# Nanobody substitutions against a SiaC family protein

The target is a SiaC family regulatory phosphoprotein domain-containing protein from Bacteroidota.

Target sequence: MNPLIINSGEDTPTIYLDNRKGKMEFSGSSMPENASRYYRPVIEWLNQYVQNPKEETEFVFRMKLLNTSSSKIFYDIFKIINKLGENCKNKVRVLWYYSYYDDEIREQGHDYKGSVNVPFELVLIDTE

Starting nanobody, numbered sequentially along its chain: EVQLVESGGGLVQAGGSLRLSCVASGITIEDDYLAWYRQPPGNERDWVATIFQGSLSYADSVKGRFTVSRDNAKNTLYLQMNSLEPEDTATYYCWDPEEDIWGQGTLVTVSS

Backbone model:
């Protein structure tokens, strides 16, 4: 398997999944017309990664917007992250970045934090 | 029964051009994520370019020189390589992450 690289479109995020470094990043806005089809390669890639992961894996989320369908897919993504962390040999953590003026992204991060048993930090972005 | 077959590699002088093809069978490639990777001799595979739902992405090292395209009627992914440099020497692969399949690769050798 190789790194999965998706650059942002107008309504879709940047996604970099690097299995060689154990570094995963999602950034930008997510409003795809069909979230299940858009995220299918991401879900399949993550399911494969869980089978032979790096010892340490870090997930970074720098989301600006998640529409309702994307937010539901993100629960599926966090289920996979939680499964990755169930093996005690795997060191998994999540960093969820949010802006102080964006209550919805902060609350979504809080909800996802409650859905997993891995280290999960909500990180306030410096707005300067 | 799902296969990807790369072709179009060969020996070319620096500054030259080649067009690689990746023919898919057993799947329909329309709108799917497909990528070109390359493996220089003795090194790991490096990302080259991606096509996904009409979006095109390129590694910085090939941006402006390489163009990825897709012909859905022929179920074929293309990589047009212009202004080739010796560091472009590698075996080129196409990749489908949903099936986690590779082609056999096609060798590109760029001589100075």
């Amino acid at each position: 398997m190789n790194p999965l690289i998706i650059n942002s479109g107008e309504d879709t995020p940047t996604i970099y999944l690097d299995n060689r470094k154990g570094k995963m990043e999602f950034s930008g806005s997510s409003m795809p017309e069909n979230a299940s089809r858009y995220y299918r390669p991401v879900i399949e890639w993550l399911n494969q990664y869980v089978q032979n992961p790096k010892e340490e894996t870090e997930f970074v989320f720098r989301m600006k917007l998640l529409n309702t369908s994307s937010s539901k897919i993100f629960y599926d993504i966090f289920k996979i992250i939680n499964k990755l962390g169930e093996n005690c040999k795997n060191k998994v953590r999540v960093l969820w970045y949010y802006s102080y003026y964006d209550d919805e992204i902060r609350e979504q991060g809080h909800d996802y934090k409650g859905s997993v048993n891995v280290p999960f930090e909500l990180v306030l972005i410096d707005t300067e | 029964e799902v296969q990807l077959v790369e072709s179009g590699g060969g020996l070319v002088q620096a500054g030259g051009s080649l067009r690689l093809s990746c023919v898919a069978s057993g799947i329909t490639i329309e709108d799917d994520y497909l990528a070109w990777y390359r493996q220089p001799p003795g090194n790991e595979r490096d990302w080259v370019a991606t096509i996904f739902q009409g979006s095109l992405s390129y590694a910085d090292s090939v941006k402006g020189r390489f163009t990825v395209s897709r012909d859905n009627a022929k179920n074929t992914l293309y990589l047009q390589m212009n202004s080739l440099e010796p560091e472009d020497t590698a075996t080129y692969y196409c990749w489908d992450p949903e099936e986690d399949i590779w082609g056999q690769g096609t060798l590109v050798t760029v001589s100075s």

Every structure and binding outcome here is computed rather than measured.

## The binder's CDR3 and CDR1

Step 1 substitutes W to F at position 95 and P to L at position 97, both in CDR3. In the starting design, our baseline, W95 rests against target N2, L4 and W45, while P97 touches target L4 and hydrogen-bonds through its backbone to Q48. Is the variant affinity-enhancing, affinity-reducing or neutral?

Prediction: Affinity-reducing, so the baseline stays. No reliable bound arrangement emerges. A smaller ring at 95 may cover less of the target, but the two effects cannot be separated.

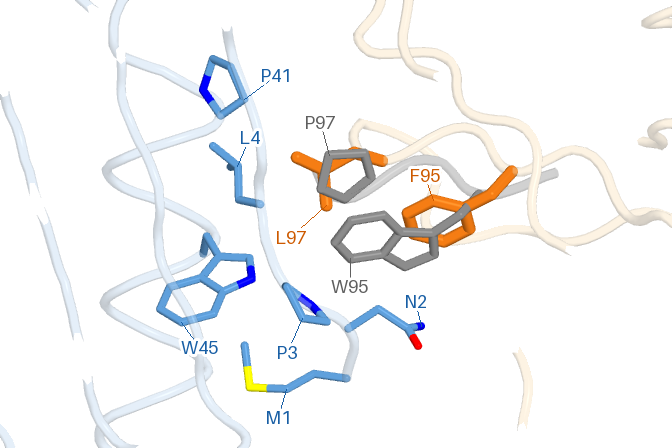
W to F at 95 and P to L at 97 near target N2, L4 and W45, with old side chains gray, new ones orange and target residues blue. Here and below, any dashes link polar atoms that lie close in one sampled model; a bond that most other predictions lack is treated as absent in the text.

Step 2 substitutes E to F at position 98 in CDR3, where the glutamate lies against target R40 and P41. How does this alter recognition of the target?

Prediction: Recognition worsens greatly, and the docking becomes uncertain. An acid probably suits the positively charged R40 better than a bulky ring does.

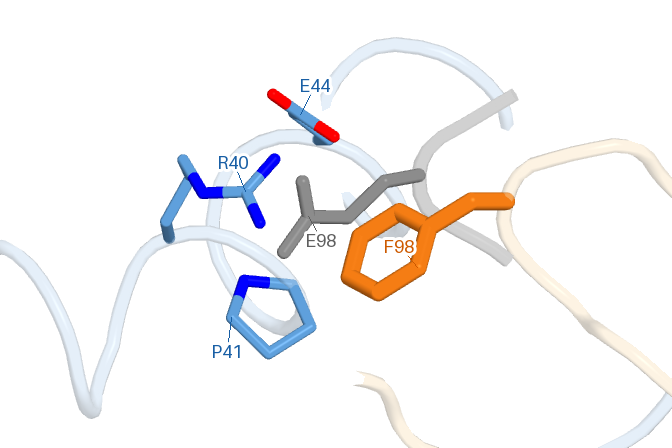
E to F at 98 beside target R40, P41 and E44.

Step 3 substitutes Y to L at position 33 in CDR1. The tyrosine covers target L4, I5, I6 and P41 and hydrogen-bonds to the I5 backbone. Does this reduce affinity?

Prediction: Yes, sharply, with no dependable complex. Leucine lacks both the broad ring and the hydroxyl, which likely let tyrosine meet this strand's nonpolar side chains and polar backbone together.

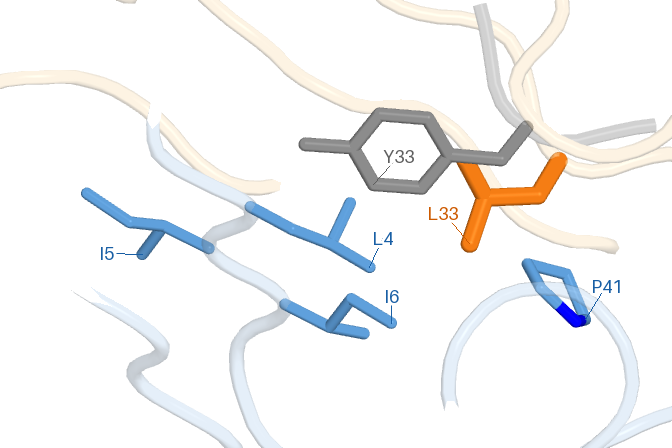
Y to L at 33 beside target L4, I5, I6 and P41.

## CDR2 and its neighbouring loops

Step 4 substitutes F to E at position 52 in CDR2 and D to Y at position 100 in CDR3. F52 nestles among target I6, Y38 and P41, and D100 touches target Q48. Is the pair affinity-enhancing, affinity-reducing or neutral?

Prediction: Strongly affinity-reducing, with no trustworthy placement. Putting a charge into a nonpolar patch is a plausible cause, though Y100 may contribute.

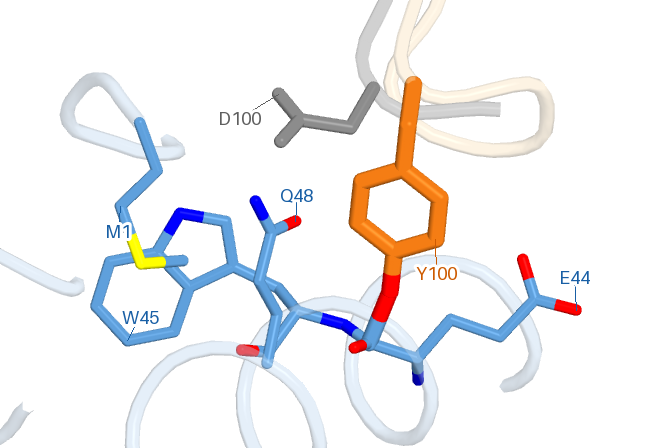
D to Y at 100 near target E44, W45 and Q48.

Step 5 substitutes T to V at position 50 in CDR2, where threonine only grazes target I5. What happens to recognition?

Prediction: It worsens greatly, and the binding mode is unresolved. So light a contact does not explain this. Valine is similar in size, so the threonine hydroxyl may help support the binder's own structure.

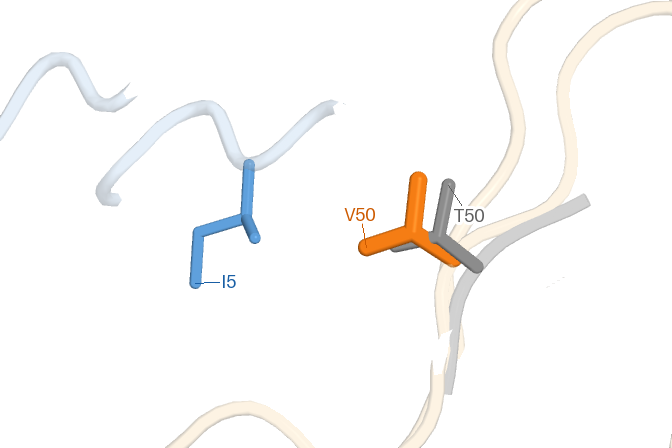
T to V at 50 beside target I5, overlaid on the baseline's pose.

Step 6 substitutes D to L at position 32 in CDR1, L to T at position 56 in CDR2, and P to F at position 97. Of the old residues, only P97 steadily contacts the target, at L4 and Q48. Do these substitutions reduce affinity?

Prediction: No, they raise it, and all three enter the baseline. F97 spreads across target L4, P41, E44 and W45, while L32 makes no lasting contact. The T56 backbone hydrogen-bonds to target N7, and binder S55 and S57 bond to the N7 backbone.

The gain comes despite binder E98 nearing the like-charged target E44, and despite lost framework links to target P3 and R20. Wider nonpolar coverage and the N7 bonds could both help, but no substitution is isolated.

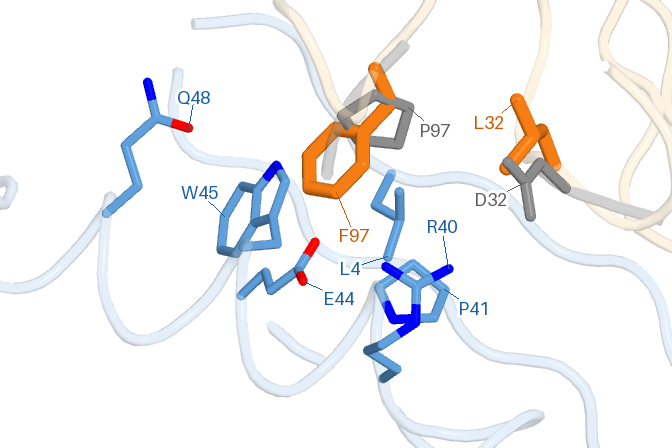
P to F at 97 and D to L at 32, with target L4, R40, P41, E44 and W45.

Step 7 substitutes Q to L at position 53 in CDR2, where glutamine brushes target R37 and Y38. Does this enhance affinity, reduce it or leave it alone?

Prediction: It enhances affinity, and L53 is carried forward. Leucine settles against target Y38, whose ring probably favors a nonpolar partner. The binder's D31 backbone also gains a hydrogen bond to target R40, while F97 loses touch with target L4.

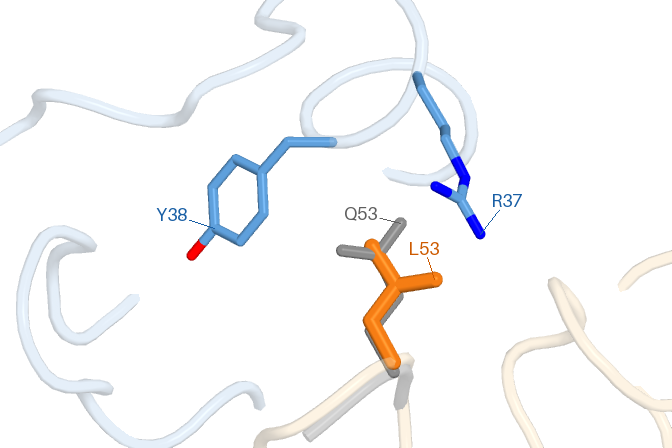
Q to L at 53 beside target R37 and Y38.

Step 8 substitutes S to R at position 57 in CDR2. The serine hydrogen-bonds to the backbone of target N7. How does recognition change?

Prediction: It worsens greatly, leaving no convincing bound structure. Arginine may be too long for a site so close to the target's backbone.

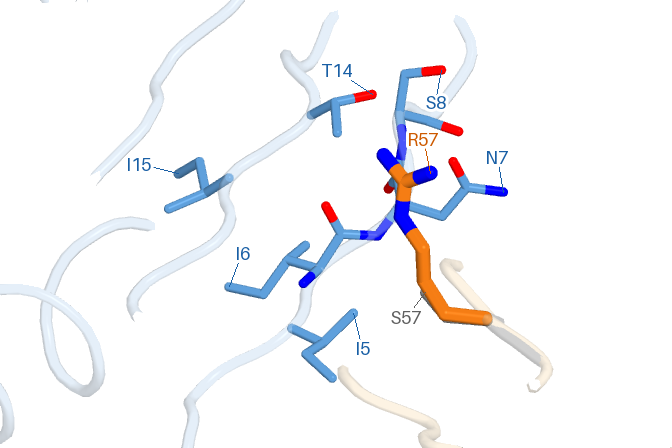
S to R at 57 near target I5, I6, N7 and S8, overlaid on the baseline's pose.

## Around the target's helix

Step 9 substitutes F to K at position 97, where the ring lies on target P41, E44 and W45. Does lysine reduce affinity?

Prediction: Yes, severely. K97 touches target L4, P41 and W45, hydrogen-bonds to the P41 backbone and forms a salt bridge with target E44, while binder D31 loses its bond to R40. The new polar links apparently cannot repay the cost of placing a charge on this largely nonpolar surface.

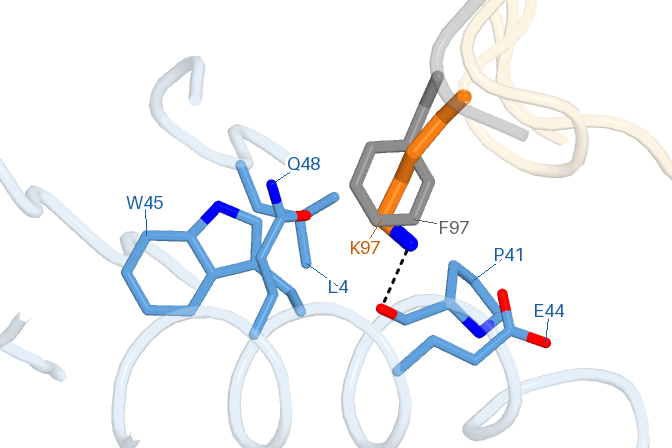
F to K at 97 among target L4, P41, E44 and W45.

Step 10 substitutes F to V at position 52, S to N at position 55 in CDR2, and F to L at position 97. F52 contacts target I6, Y38 and P41, S55 bonds to the target's N7 backbone, and F97 covers target P41, E44 and W45. Is the trio affinity-enhancing, affinity-reducing or neutral?

Prediction: Strongly affinity-reducing, and the binder cannot be placed reliably. Valine may underfill the space at 52, although any of the three could contribute.

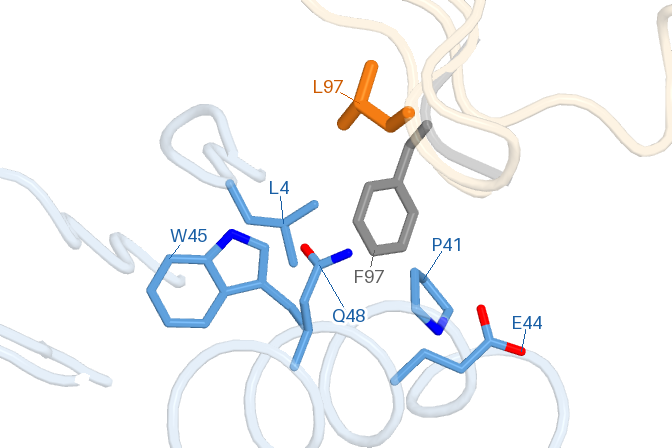
F to L at 97 near target L4, P41 and W45, overlaid on the baseline's pose.

Step 11 substitutes F to V at position 52 and F to Y at position 97, the two rings that flank target P41. How does this pair alter recognition?

Prediction: Recognition worsens greatly, again without a settled complex. V52 is shared with step 10, which casts suspicion on it, but the added hydroxyl at 97 could also be unwelcome.

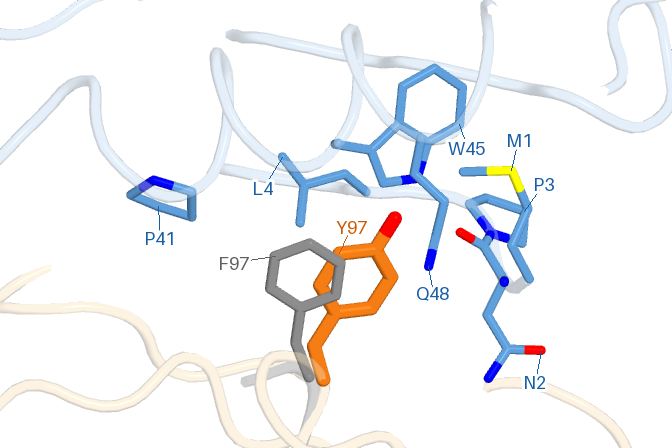
F to Y at 97 near target L4, P41, W45 and Q48, overlaid on the baseline's pose.

Step 12 substitutes G to E at position 54 in CDR2, where glycine has no stable contact with the target. Does this reduce affinity?

Prediction: No, it raises it, and E54 joins the baseline. The glutamate makes no stable contact either, so contacts do not explain the gain. Loop shape or overall charge may be involved.

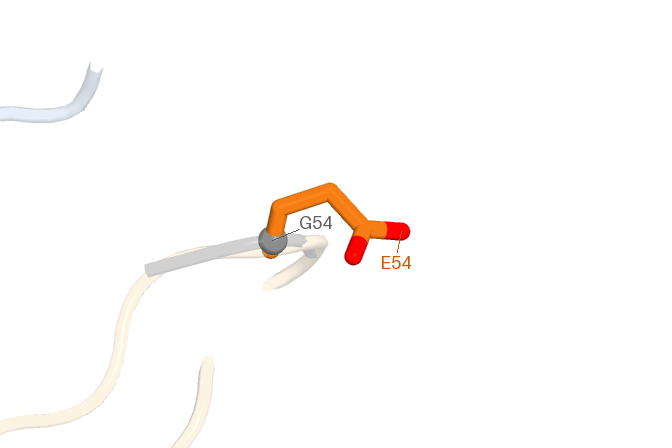
G to E at 54, with no target residue close enough to draw.

Step 13 substitutes F to I at position 97, where the ring now touches target P41, E44, W45 and Q48. Is isoleucine affinity-enhancing, affinity-reducing or neutral?

Prediction: Strongly affinity-reducing. I97 meets target L4, P41 and W45 and bonds through its backbone to Q48, while binder Y33 and E98 gain contact with target P41 and R40, respectively. These contacts hardly explain so large a drop. Branching next to the backbone may suit the loop poorly.

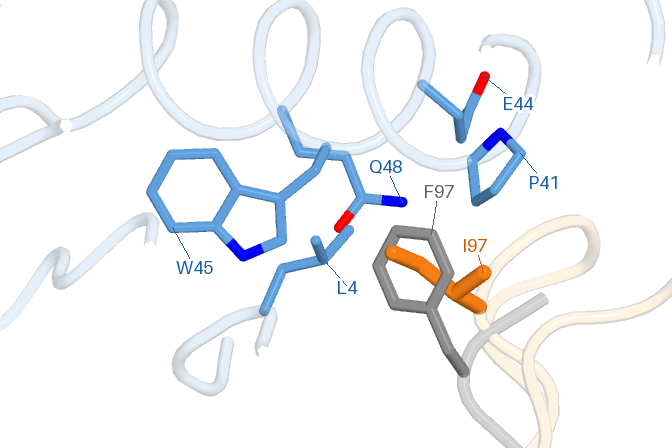
F to I at 97 among target L4, P41, W45 and Q48.

## Around the target's strand and N7 loop

Step 14 substitutes L to E at position 32 and S to L at position 55. L32 skims target R40, and S55 hydrogen-bonds to the target's N7 backbone. What happens to recognition?

Prediction: It improves, and both substitutions are kept. L55 gives up the hydrogen bond and lightly touches target I6, N7, S8, G9, T12 and Y38, while F97 regains target L4. E32 has no steady partner. Loose coverage by leucine or an acid near R40 might help, but neither is tested alone.

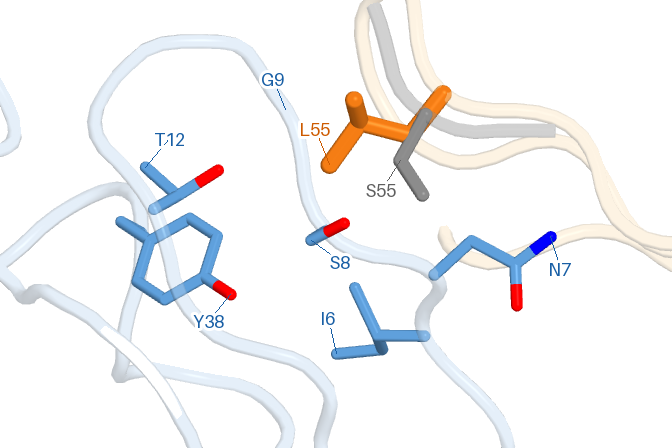
S to L at 55 beside target I6, N7, S8, G9, T12 and Y38.

Step 15 substitutes L to G at position 55 and S to L at position 57. L55 lies loosely over the target's N7 loop and Y38, and S57 now just brushes target I5, I6 and N7. Does the pair reduce affinity?

Prediction: Yes, drastically, and no credible docking remains. Glycine may loosen CDR2, or leucine may crowd position 57, as arginine perhaps did.

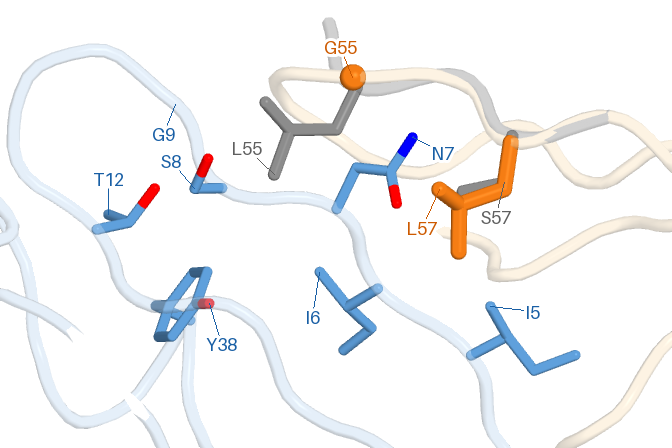
L to G at 55 and S to L at 57 near target I5 through G9, overlaid on the baseline's pose.

Step 16 substitutes T to L at position 50, which still makes only glancing contact with target I5. Does this enhance affinity, reduce it or leave it alone?

Prediction: It reduces affinity greatly, and the placement is unreliable. Both nonpolar replacements tried here fare badly, suggesting a role for the small polar threonine that its target contact does not reveal.

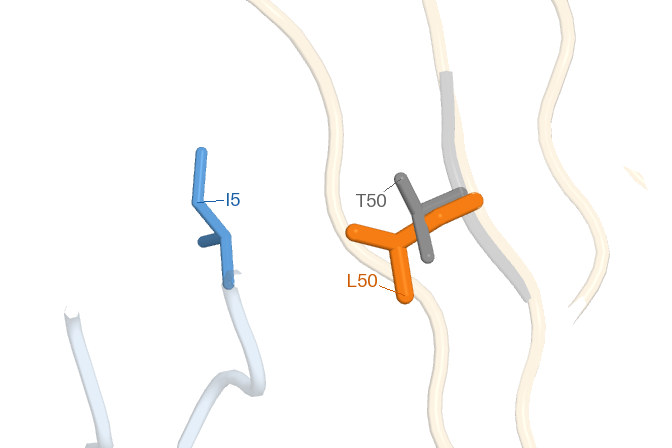
T to L at 50 beside target I5.

## Around target R40 and P41

Step 17 substitutes F to D at position 52 and E to Q at position 98. F52 sits against target I6, Y38 and P41, and E98 now forms a salt bridge with target R40. How is recognition affected?

Prediction: It worsens greatly, with no well-defined complex. Aspartate brings charge to a nonpolar patch, and glutamine cannot form the salt bridge. Either could account for the loss.

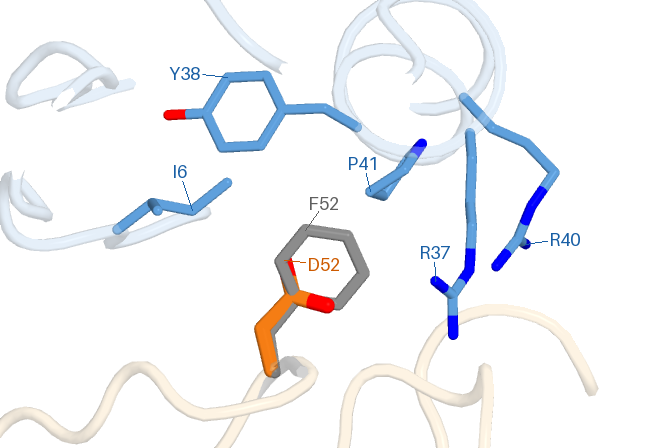
F to D at 52 near target I6, Y38 and P41, overlaid on the baseline's pose.

Step 18 substitutes S to N at position 57, F to N at position 97 and E to L at position 98. S57 grazes target I5 through N7, F97 spans target L4, P41, E44, W45 and Q48, and E98 pairs with target R40. Do these reduce affinity?

Prediction: Yes, they reduce it. N57 hydrogen-bonds to target N7, N97 bonds to the P41 backbone, and L98 touches target E44. The backbones at 97 and 98 both bond to target Q48.

Binder E32 takes over the R40 salt bridge, but binder D31 and W47 lose their holds on target R40 and I5. Lost nonpolar coverage at 97 may outweigh the added polar links, though its share is unknown.

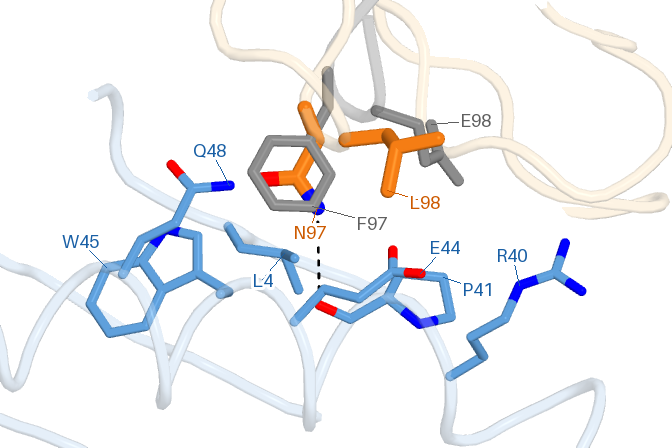
F to N at 97 and E to L at 98 near target R40, P41, E44, W45 and Q48.

Step 19 substitutes F to L at position 97 alone, where the ring contacts target L4, P41, E44, W45 and Q48. Is this affinity-enhancing, affinity-reducing or neutral?

Prediction: About neutral, so F97 stays. Leucine covers the first four residues and bonds through its backbone to Q48. Binder S57 gains a hydrogen bond to target N7, and binder W102 touches target N2. A ring thus seems dispensable given a suitably shaped nonpolar side chain, which hints that leucine was not the main problem in steps 1 and 10.

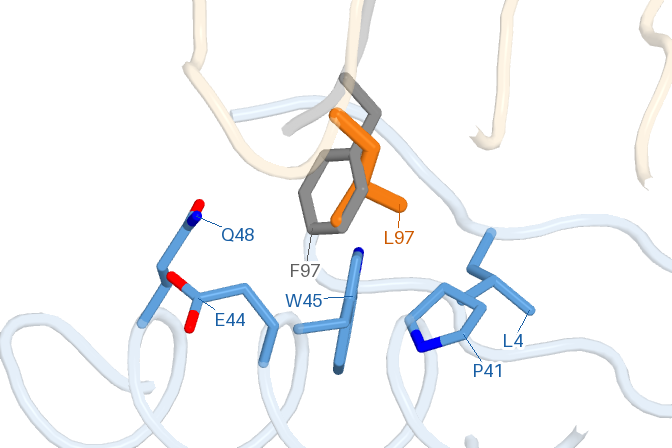
F to L at 97 among target L4, P41, E44, W45 and Q48.

## What this target wants

The best design comes from step 14 and differs from the start by E32, L53, E54, L55, T56 and F97. It is predicted to bind far better, with a confidently modelled interface.

Final sequence: EVQLVESGGGLVQAGGSLRLSCVASGITIEDEYLAWYRQPPGNERDWVATIFLELTSYADSVKGRFTVSRDNAKNTLYLQMNSLEPEDTATYYCWDFEEDIWGQGTLVTVSS

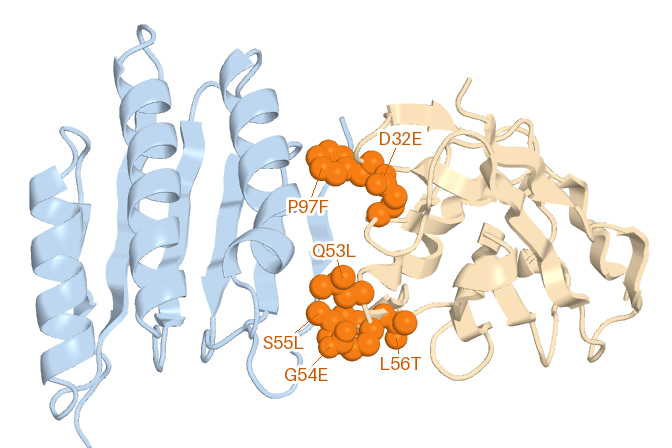
The whole final complex, with the target pale blue, the binder pale orange and side chains that differ from the start as orange spheres.

The predictions favor nonpolar coverage of the target's L4 to I6 strand and the neighbouring helix face at Y38, P41 and W45. Binder Y33 supplies a ring and a hydrogen bond to the I5 backbone. F52 spans target I6, Y38 and P41, and every variant replacing it fares badly, though always with other substitutions present. Position 97 suits phenylalanine or leucine, and leucine is favored over glutamine at 53. Binder W95 and framework Y37 rest on target N2, and framework W47 on target I5.

Around this core, the predictions favor acids facing the target's arginines, with binder D31 paired to R37 and E98 to R40. The T56 backbone holds target N7, and glutamate at 54 helps without a steady contact.

They disfavor lysine or isoleucine at 97, leucine at 33, phenylalanine at 98, arginine at 57, and valine or leucine in place of T50. Extra polar bonds do not appear to make up for lost nonpolar fit.